Biochemist: Which surface does the binder cover, and what are the sequences?

Structural biologist: It covers a patch of helix, strand and loop on the DUF3768 domain-containing protein from Agrobacterium vitis, mixing hydrophobic side chains with acids and asparagines. Every structure and outcome here is predicted, and none is measured.

Biochemist: So the target is: METVPLPHGEAINFVNDCKRKSAKILGMELVYRRGGDLVLDNKNIVDFTMINYETRDWSSDADFLLRYLRDEGDHDALFVIVYE

And the starting 93-residue minibinder is: MSRVERKLKEAFRVAEKSPERALEYFREHGLTLEDLLEFAEKYGFNADRMLERARRLVEGIEDPEEREAEIILYIINFMLKVAKYYGYSGFLQ

In silico complex, binder last:
Amino acid sequence: METVPLPHGEAINFVNDCKRKSAKILGMELVYRRGGDLVLDNKNIVDFTMINYETRDWSSDADFLLRYLRDEGDHDALFVIVYE
Amino acid sequence: MSRVERKLKEAFRVAEKSPERALEYFREHGLTLEDLLEFAEKYGFNADRMLERARRLVEGIEDPEEREAEIILYIINFMLKVAKYYGYSGFLQ
Repeated sequence: METVPLPHGEAINFVNDCKRKSAKILGMELVYRRGGDLVLDNKNIVDFTMINYETRDWSSDADFLLRYLRDEGDHDALFVIVYE
Repeated sequence: MSRVERKLKEAFRVAEKSPERALEYFREHGLTLEDLLEFAEKYGFNADRMLERARRLVEGIEDPEEREAEIILYIINFMLKVAKYYGYSGFLQ
């Protein structure tokens, strides 16, 4: 499942909702508006399938995204969250 | 810890300051993409999945040397992002 592209604040709300509902997050993509088109930032894709943690849980992945959105999340970007 | 592993840990510490300087460090110390992938596996990353993702991002790059450099940068940057936001930094210590 993928969200529509969300503004920064809405992305935070969605991640917190996933955390509350115990929904598994698979990753997040950044997209930018460029003249009415949406352009994917291929260098800022978060893909949790690239991590092999034996004790990994969905809460840790959600916390990753919340910290990322707080520290590096460009408020001019839109965010597509991939989840199950 | 092997000599290669020690050099890779140092390369990641260099990369925290400048990813471009990390590529220079790889060249200067004879570090390879294969070395990086083995290191990533040791520290809990899925090397096959990372390589698969990185290869898709560089499909438009014709020069093989440039493609490999971009793959290395992608992997380094992802692992650093994990260290920063996940609090997992065993490969930096």

Are the binder mutations Lys81 to Arg and Tyr86 to Ala likely to hurt the interaction?

Structural biologist: No, predicted binding stays about the same, so the starting design remains the running best. Both sit in helix 5. Arg81 adds a hydrogen bond to target Asn44 and a salt bridge to Glu72, while Ala86 keeps only target Phe64, losing Tyr53, Ser60 and Asp61. Gain and loss may cancel.

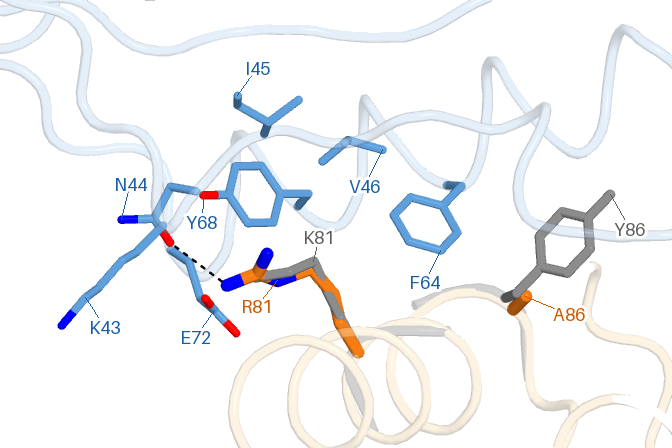
Lys81 to Arg and Tyr86 to Ala near target Asn44, Phe64 and Glu72, with old side chains gray, new ones orange and target residues blue. Each close-up shows one of several predicted models, with close polar atoms joined by dashes; the text goes by what most predictions agree on, which may be fewer bonds.

Biochemist: Compare Leu57 to Ser plus Tyr74 to Phe with the running best: which binds more tightly?

Structural biologist: The variant, by prediction, and it becomes the running best. Ser57, in helix 4, adds a backbone hydrogen bond to target Asn42. Phe74, in helix 5, touches target Ile45 as well as Met50, a hydrophobic pair that may suit a ring without a hydroxyl. Either mutation could be responsible.

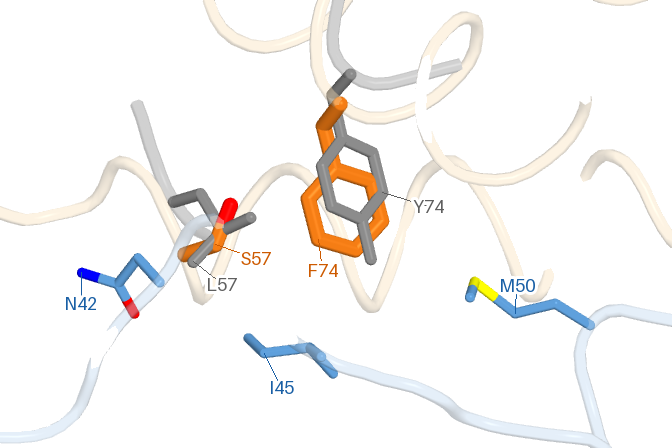
Tyr74 to Phe and Leu57 to Ser near target Asn42, Ile45 and Met50.

Biochemist: How does Phe45 to His with Tyr86 to Thr rank?

Structural biologist: The running best is predicted to bind more strongly. In the binder's loop, Phe45 rests against target Ile51, which the more polar histidine only grazes. Thr86 retains target Phe64 but loses Arg56, Ser60 and Asp61.

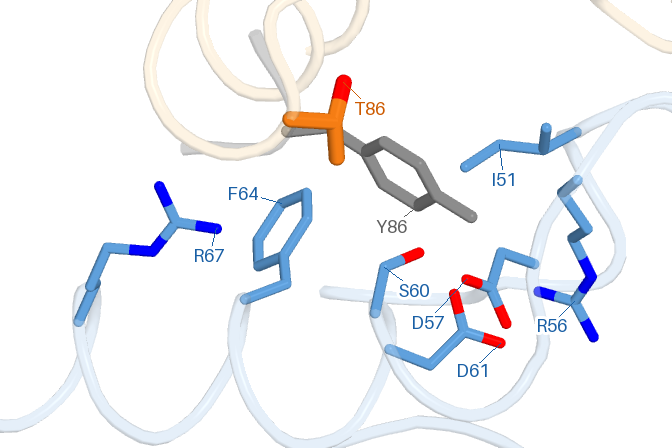
Tyr86 to Thr near target Arg56, Ser60, Asp61 and Phe64.

Biochemist: Is Arg49 to Lys worse at binding?

Structural biologist: No, they're comparable in the prediction, and arginine stays. This helix 4 lysine still lies against target Thr49 and Met50. The lost salt bridge to target Asp47 and hydrogen bond to Thr49 seem dispensable here.

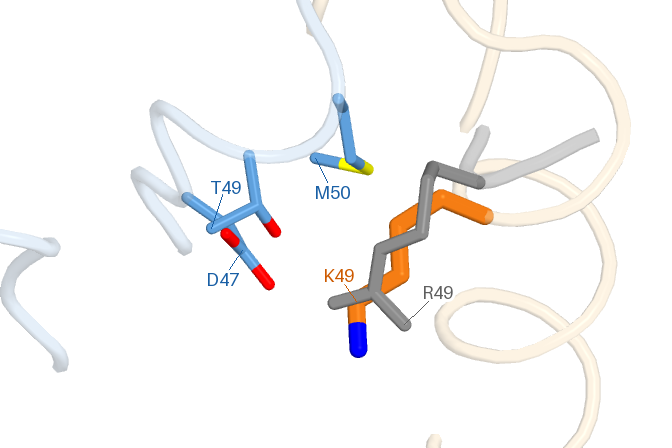
Arg49 to Lys near target Asp47, Thr49 and Met50.

Biochemist: True or false: Phe74 to Ile would outperform the running best.

Structural biologist: True, as modelled, and it carries forward. Ile74 keeps target Ile45 and trades Met50 for Asn42. Binder Glu70 and Lys81 gain hydrogen bonds to target Asn42 and Asn44, so the smaller side chain may let the helix settle against that loop.

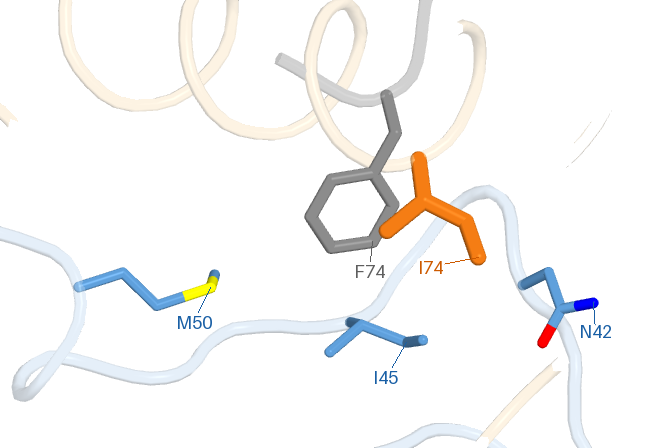
Phe74 to Ile near target Asn42, Ile45 and Met50.

Biochemist: Is complex formation favored by Arg49 to Lys with Tyr85 to Ile?

Structural biologist: It is predicted to be strongly disfavored, so we keep neither. Tyr85 spans target Phe64, Arg67, Tyr68 and Asp71 and hydrogen bonds to Glu72. Removing that ring along with Arg49's polar contacts may cost too much, but the variant has no reliable placement to inspect.

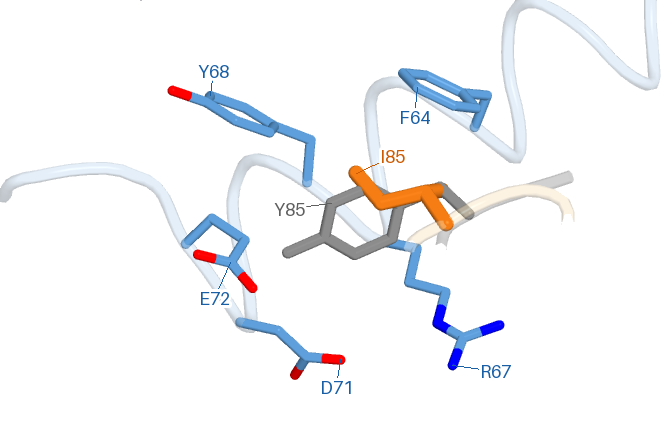
Tyr85 to Ile near target Phe64, Arg67, Tyr68, Asp71 and Glu72.

Biochemist: Do Phe45 to Leu, Ile74 to Asn and Phe78 to Ile hurt the interaction?

Structural biologist: Yes, badly, by prediction, and again the binder's position is uncertain. The original residues cover target Ile45, Val46, Met50 and Ile51. Shrinking two rings and adding an amide plausibly strips that hydrophobic cover.

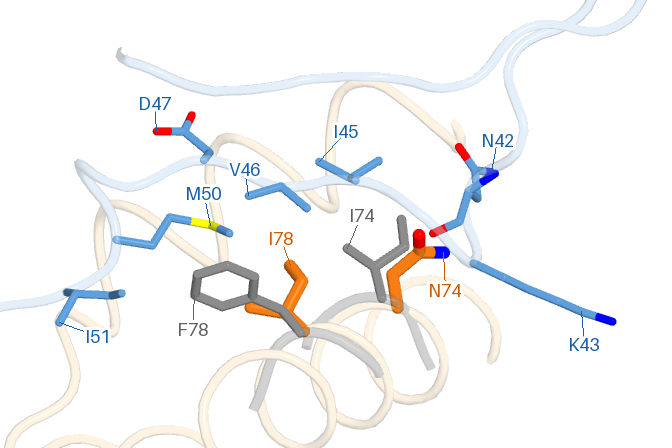
Phe78 to Ile and Ile74 to Asn, laid onto the earlier design's pose, near target Ile45, Val46, Met50 and Ile51.

Biochemist: Which binds more tightly, the running best or a variant with Arg49 to Asn, Asn77 to Glu and Tyr88 to Phe?

Structural biologist: The running best is expected to. Asn49 holds target Thr49 but loses Asp47 and Met50. Glu77 hardly reaches target Lys43 despite their opposite charges, and Phe88 keeps target Tyr53. Binder Lys81 also lets go of target Asn44, so the blame is hard to place.

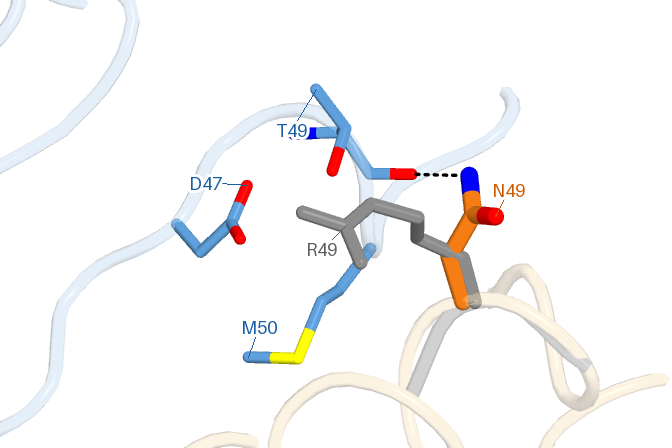
Arg49 to Asn near target Asp47, Thr49 and Met50.

Biochemist: Where does Lys81 to Arg with Tyr88 to Arg rank?

Structural biologist: Below the running best in predicted binding. Arg81 adds a salt bridge to target Glu72, and Arg88, in a loop, still touches target Tyr53. However, binder Glu70 and Tyr86 lose hydrogen bonds to target Asn42 and the Asp61 backbone.

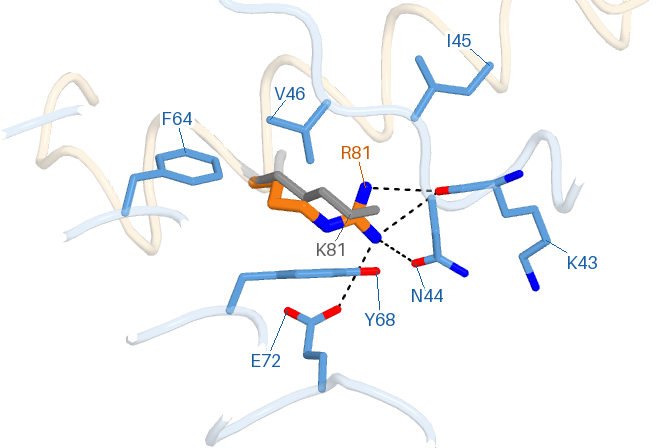
Lys81 to Arg near target Lys43, Asn44, Tyr68 and Glu72.

Biochemist: Is Lys81 to Arg alone worse than the running best?

Structural biologist: Yes, far worse in the prediction. Arginine keeps lysine's contacts with target Lys43, Asn44 and Tyr68 and adds Glu72, while binder Glu70 again loses its bond to target Asn42. The contacts don't explain so large a drop.

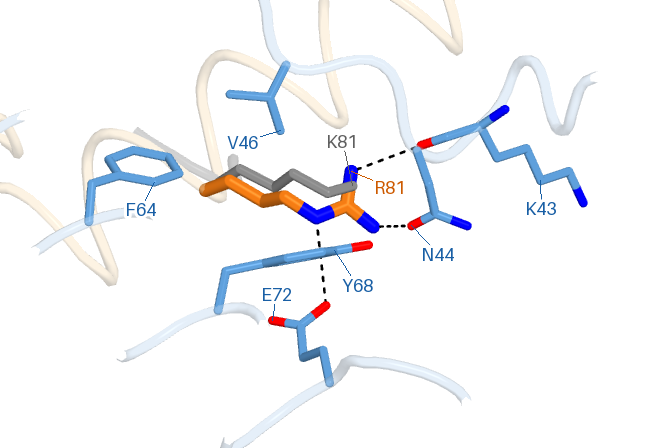
Lys81 to Arg near target Asn44, Val46, Tyr68 and Glu72.

Biochemist: True or false: Arg49 to Lys, Ser57 to Asn and Phe78 to Met would together outperform the running best.

Structural biologist: False, they are predicted to fall far short. Asn57 gains hydrogen bonds to target Asn42, but Lys49 holds only the target's Thr49 backbone. Met78 touches target Ile45 and Met50, giving up Val46, Asp47 and Ile51. A flexible chain may replace the broad ring poorly.

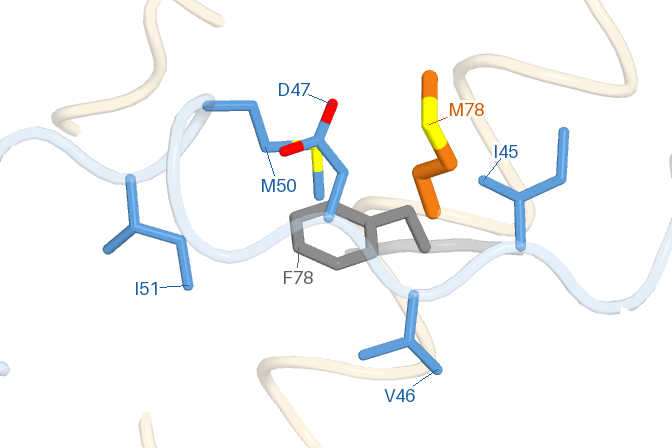
Phe78 to Met near target Ile45, Val46, Asp47, Met50 and Ile51.

Biochemist: Do Ser57 to Val and Tyr86 to Ala favor the complex?

Structural biologist: Yes, as computed, and this trial supplies the new running best. Serine only skims target Leu40, Asn42 and Ile45, whereas valine nestles against all three. That may outweigh Ala86 shedding tyrosine's broad packing and its bonds to target Asp61, though neither mutation is isolated.

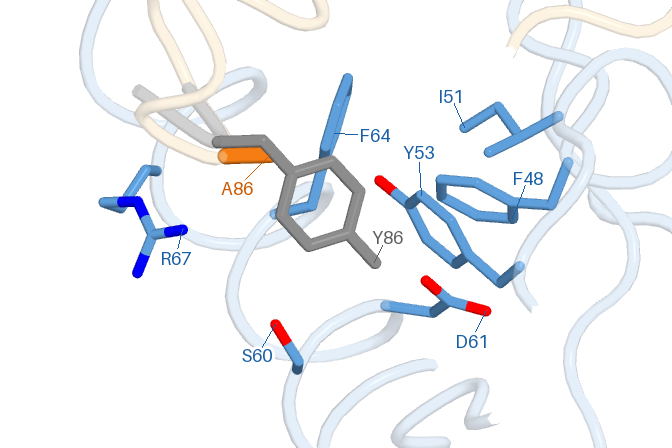
Tyr86 to Ala near target Phe48, Ile51, Asp61 and Phe64.

Biochemist: On this background, is Arg49 to Lys with Tyr85 to Ile likely to hurt?

Structural biologist: No, predicted binding holds about level, and the running best stays. Lys49 loses its polar contacts, and Ile85 keeps target Phe64, Arg67 and Tyr68 but drops Asp71 and Glu72. This pair was very costly before positions 57 and 86 changed, so context appears to matter.

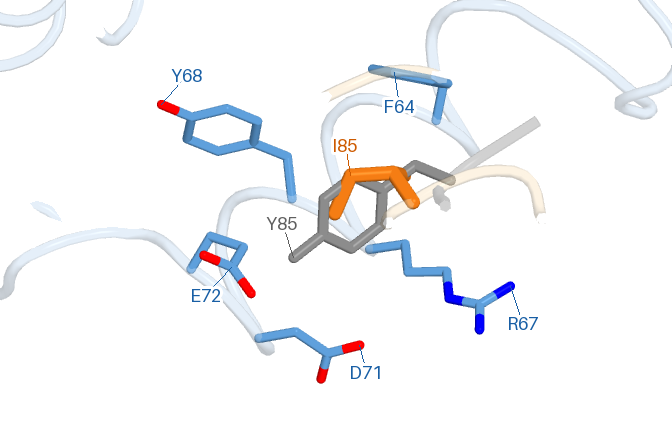
Tyr85 to Ile near target Phe64, Arg67, Tyr68 and Glu72.

Biochemist: Compare Arg53 to Thr, Lys84 to Arg and Tyr85 to Ile, together, with the running best.

Structural biologist: The variant is predicted to bind more tightly, and all three carry forward. Thr53, in helix 4, exchanges salt bridges with target Glu29 and Asp47 for a hydrogen bond and packing at Asp47. Arg84 keeps the salt bridge to target Glu72 and also lies against it, as does Ile85. Binder Lys81 now pairs with that glutamate too. A snugger fit around both acids may explain the gain.

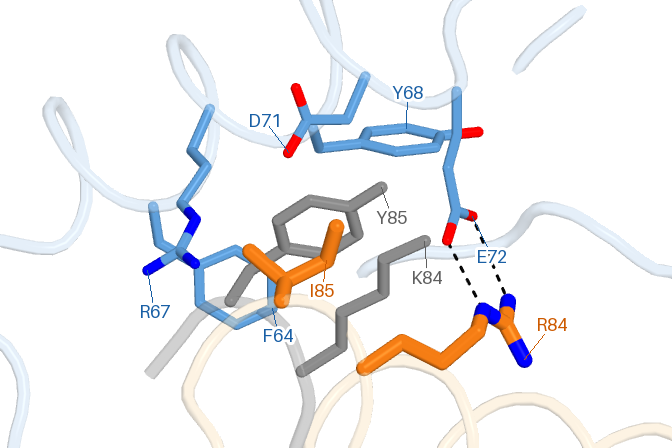
Tyr85 to Ile and Lys84 to Arg near target Phe64, Arg67, Tyr68 and Glu72.

Biochemist: How does Asn46 to Tyr with Lys81 to Val rank?

Structural biologist: The running best is predicted to bind much more strongly. Tyr46, in the loop, keeps its backbone bond to target Met50 and adds contact with Ile51 and Asn52. Valine, though, cannot make Lys81's hydrogen bond to target Asn44 or salt bridge to Glu72, a plausible cost.

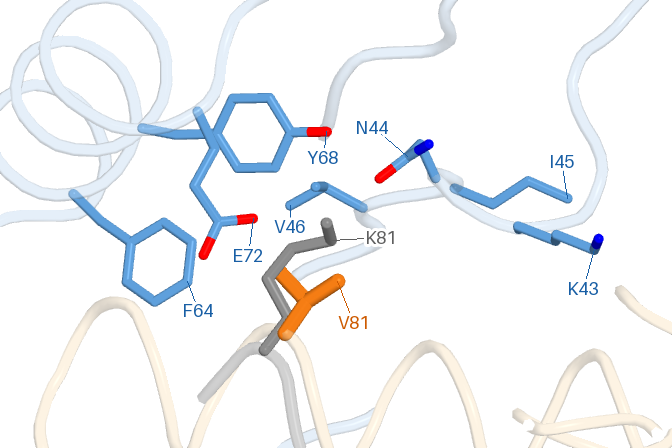
Lys81 to Val near target Asn44, Val46, Tyr68 and Glu72.

Biochemist: Is Phe45 to Asn with Ala86 to Arg worse at binding?

Structural biologist: Yes, much worse, as modelled. Asn45 trades packing on target Ile51 for a backbone bond to Asn52. Arg86 gains a salt bridge to target Asp61 but leaves Trp58, and binder Gly44 loses hydrogen bonds to target Asn52 and Thr55. The new polar contacts seem poor compensation.

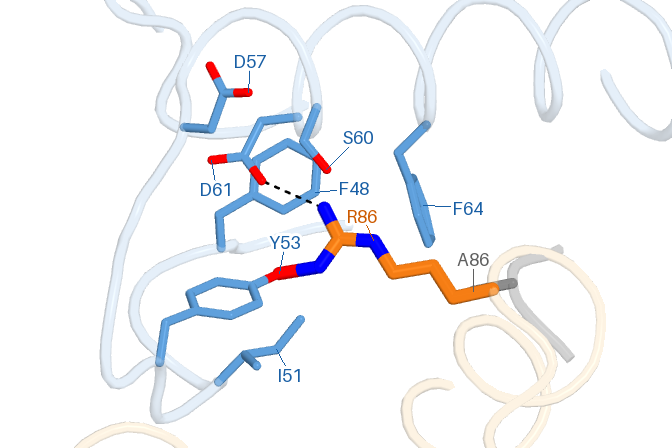
Ala86 to Arg near target Ile51, Asp61 and Phe64.

Biochemist: True or false: Val82 to Phe would outperform the running best.

Structural biologist: False, it is expected to bind far worse. From helix 5, valine touches target Trp58, and the ring adds Phe48, Ile51 and Phe64. Yet binder Lys81 loses its salt bridge to target Glu72, and Thr53 its packing on target Asp47. The bulk may nudge the binder out of position.

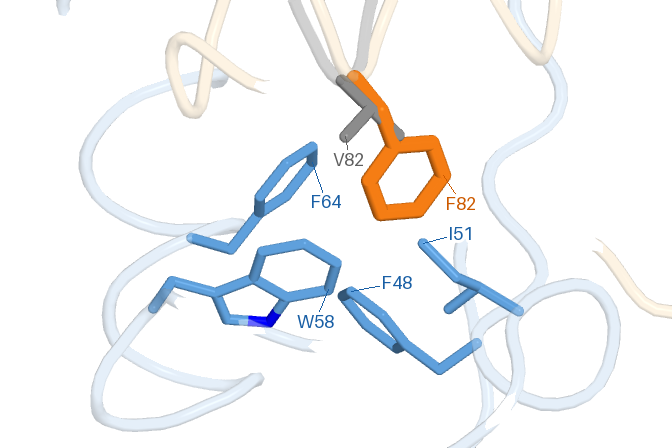
Val82 to Phe near target Phe48, Ile51, Trp58 and Phe64.

Biochemist: Is the complex favored by Val57 to Leu, Arg84 to Lys and Ile85 to Tyr?

Structural biologist: It is strongly disfavored in the prediction. Tyr85 regains its hydrogen bond to target Glu72, but Lys84 stops packing there. Leu57 swaps packing on target Asn42 for a backbone bond, and binder Glu70 loses that asparagine entirely. No single mutation can be blamed.

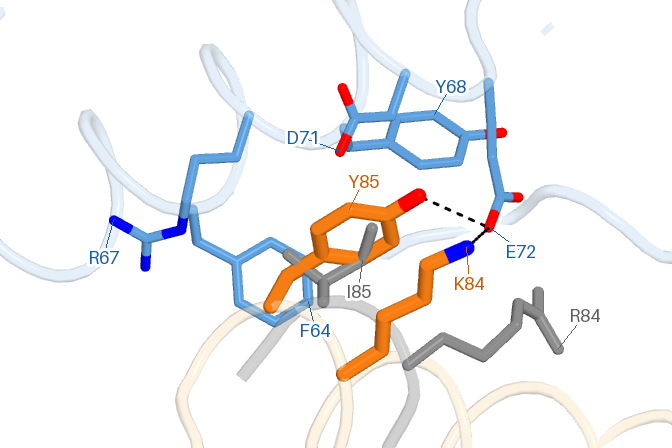
Ile85 to Tyr and Arg84 to Lys near target Tyr68, Asp71 and Glu72.

Biochemist: Is Phe45 to Tyr likely to hurt the interaction?

Structural biologist: No, predicted binding is about unchanged, so phenylalanine stays. Both rings rest on target Ile51, and the hydroxyl finds no partner on the target.

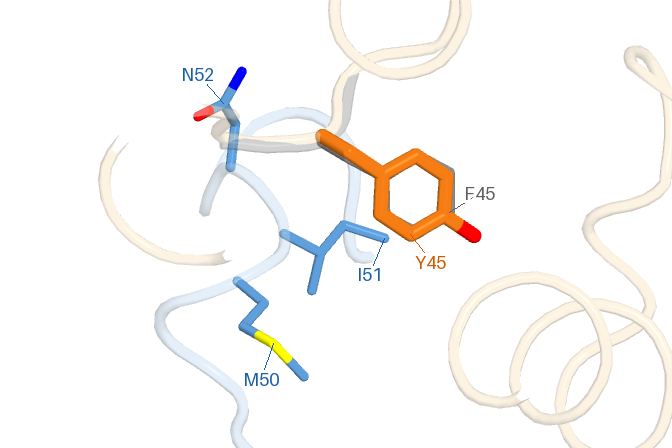
Phe45 to Tyr near target Met50, Ile51 and Asn52.

Biochemist: Which design is best overall?

Structural biologist: The one carrying Thr53, Val57, Ile74, Arg84, Ile85 and Ala86. It is predicted to bind far better than the start, with a confidently modelled interface.

Its sequence is: MSRVERKLKEAFRVAEKSPERALEYFREHGLTLEDLLEFAEKYGFNADRMLETARRVVEGIEDPEEREAEIILIIINFMLKVARIAGYSGFLQ

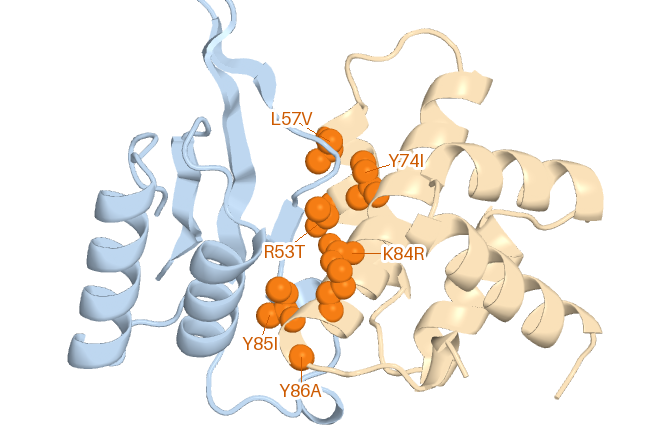
The whole final complex, with the target pale blue, the binder pale orange and side chains that differ from the start as orange spheres.

Biochemist: What does this target want from a binder?

Structural biologist: The predictions favor aromatic rings at binder positions 45 and 78 over the target's Ile51 and Met50 patch, with the backbone of binder residues 44 and 46 bonded to target Asn52 and Met50. They favor compact hydrophobic residues at 57 and 74 near target Ile45, and at 82, 85 and 86 around target Trp58 and Phe64. On the polar side, they favor binder Thr53 at target Asp47, Glu70 at Asn42, Lys81 between Asn44 and Glu72, and Arg84 at Glu72. Several of these preferences rest on combined mutations.

The clearest things to avoid are phenylalanine at 82 and arginine at 81, each predicted to be very costly alone. Every variant that replaces Phe78, or puts histidine, asparagine or leucine at 45, also fares worse. Extra contacts alone do not ensure better predicted binding.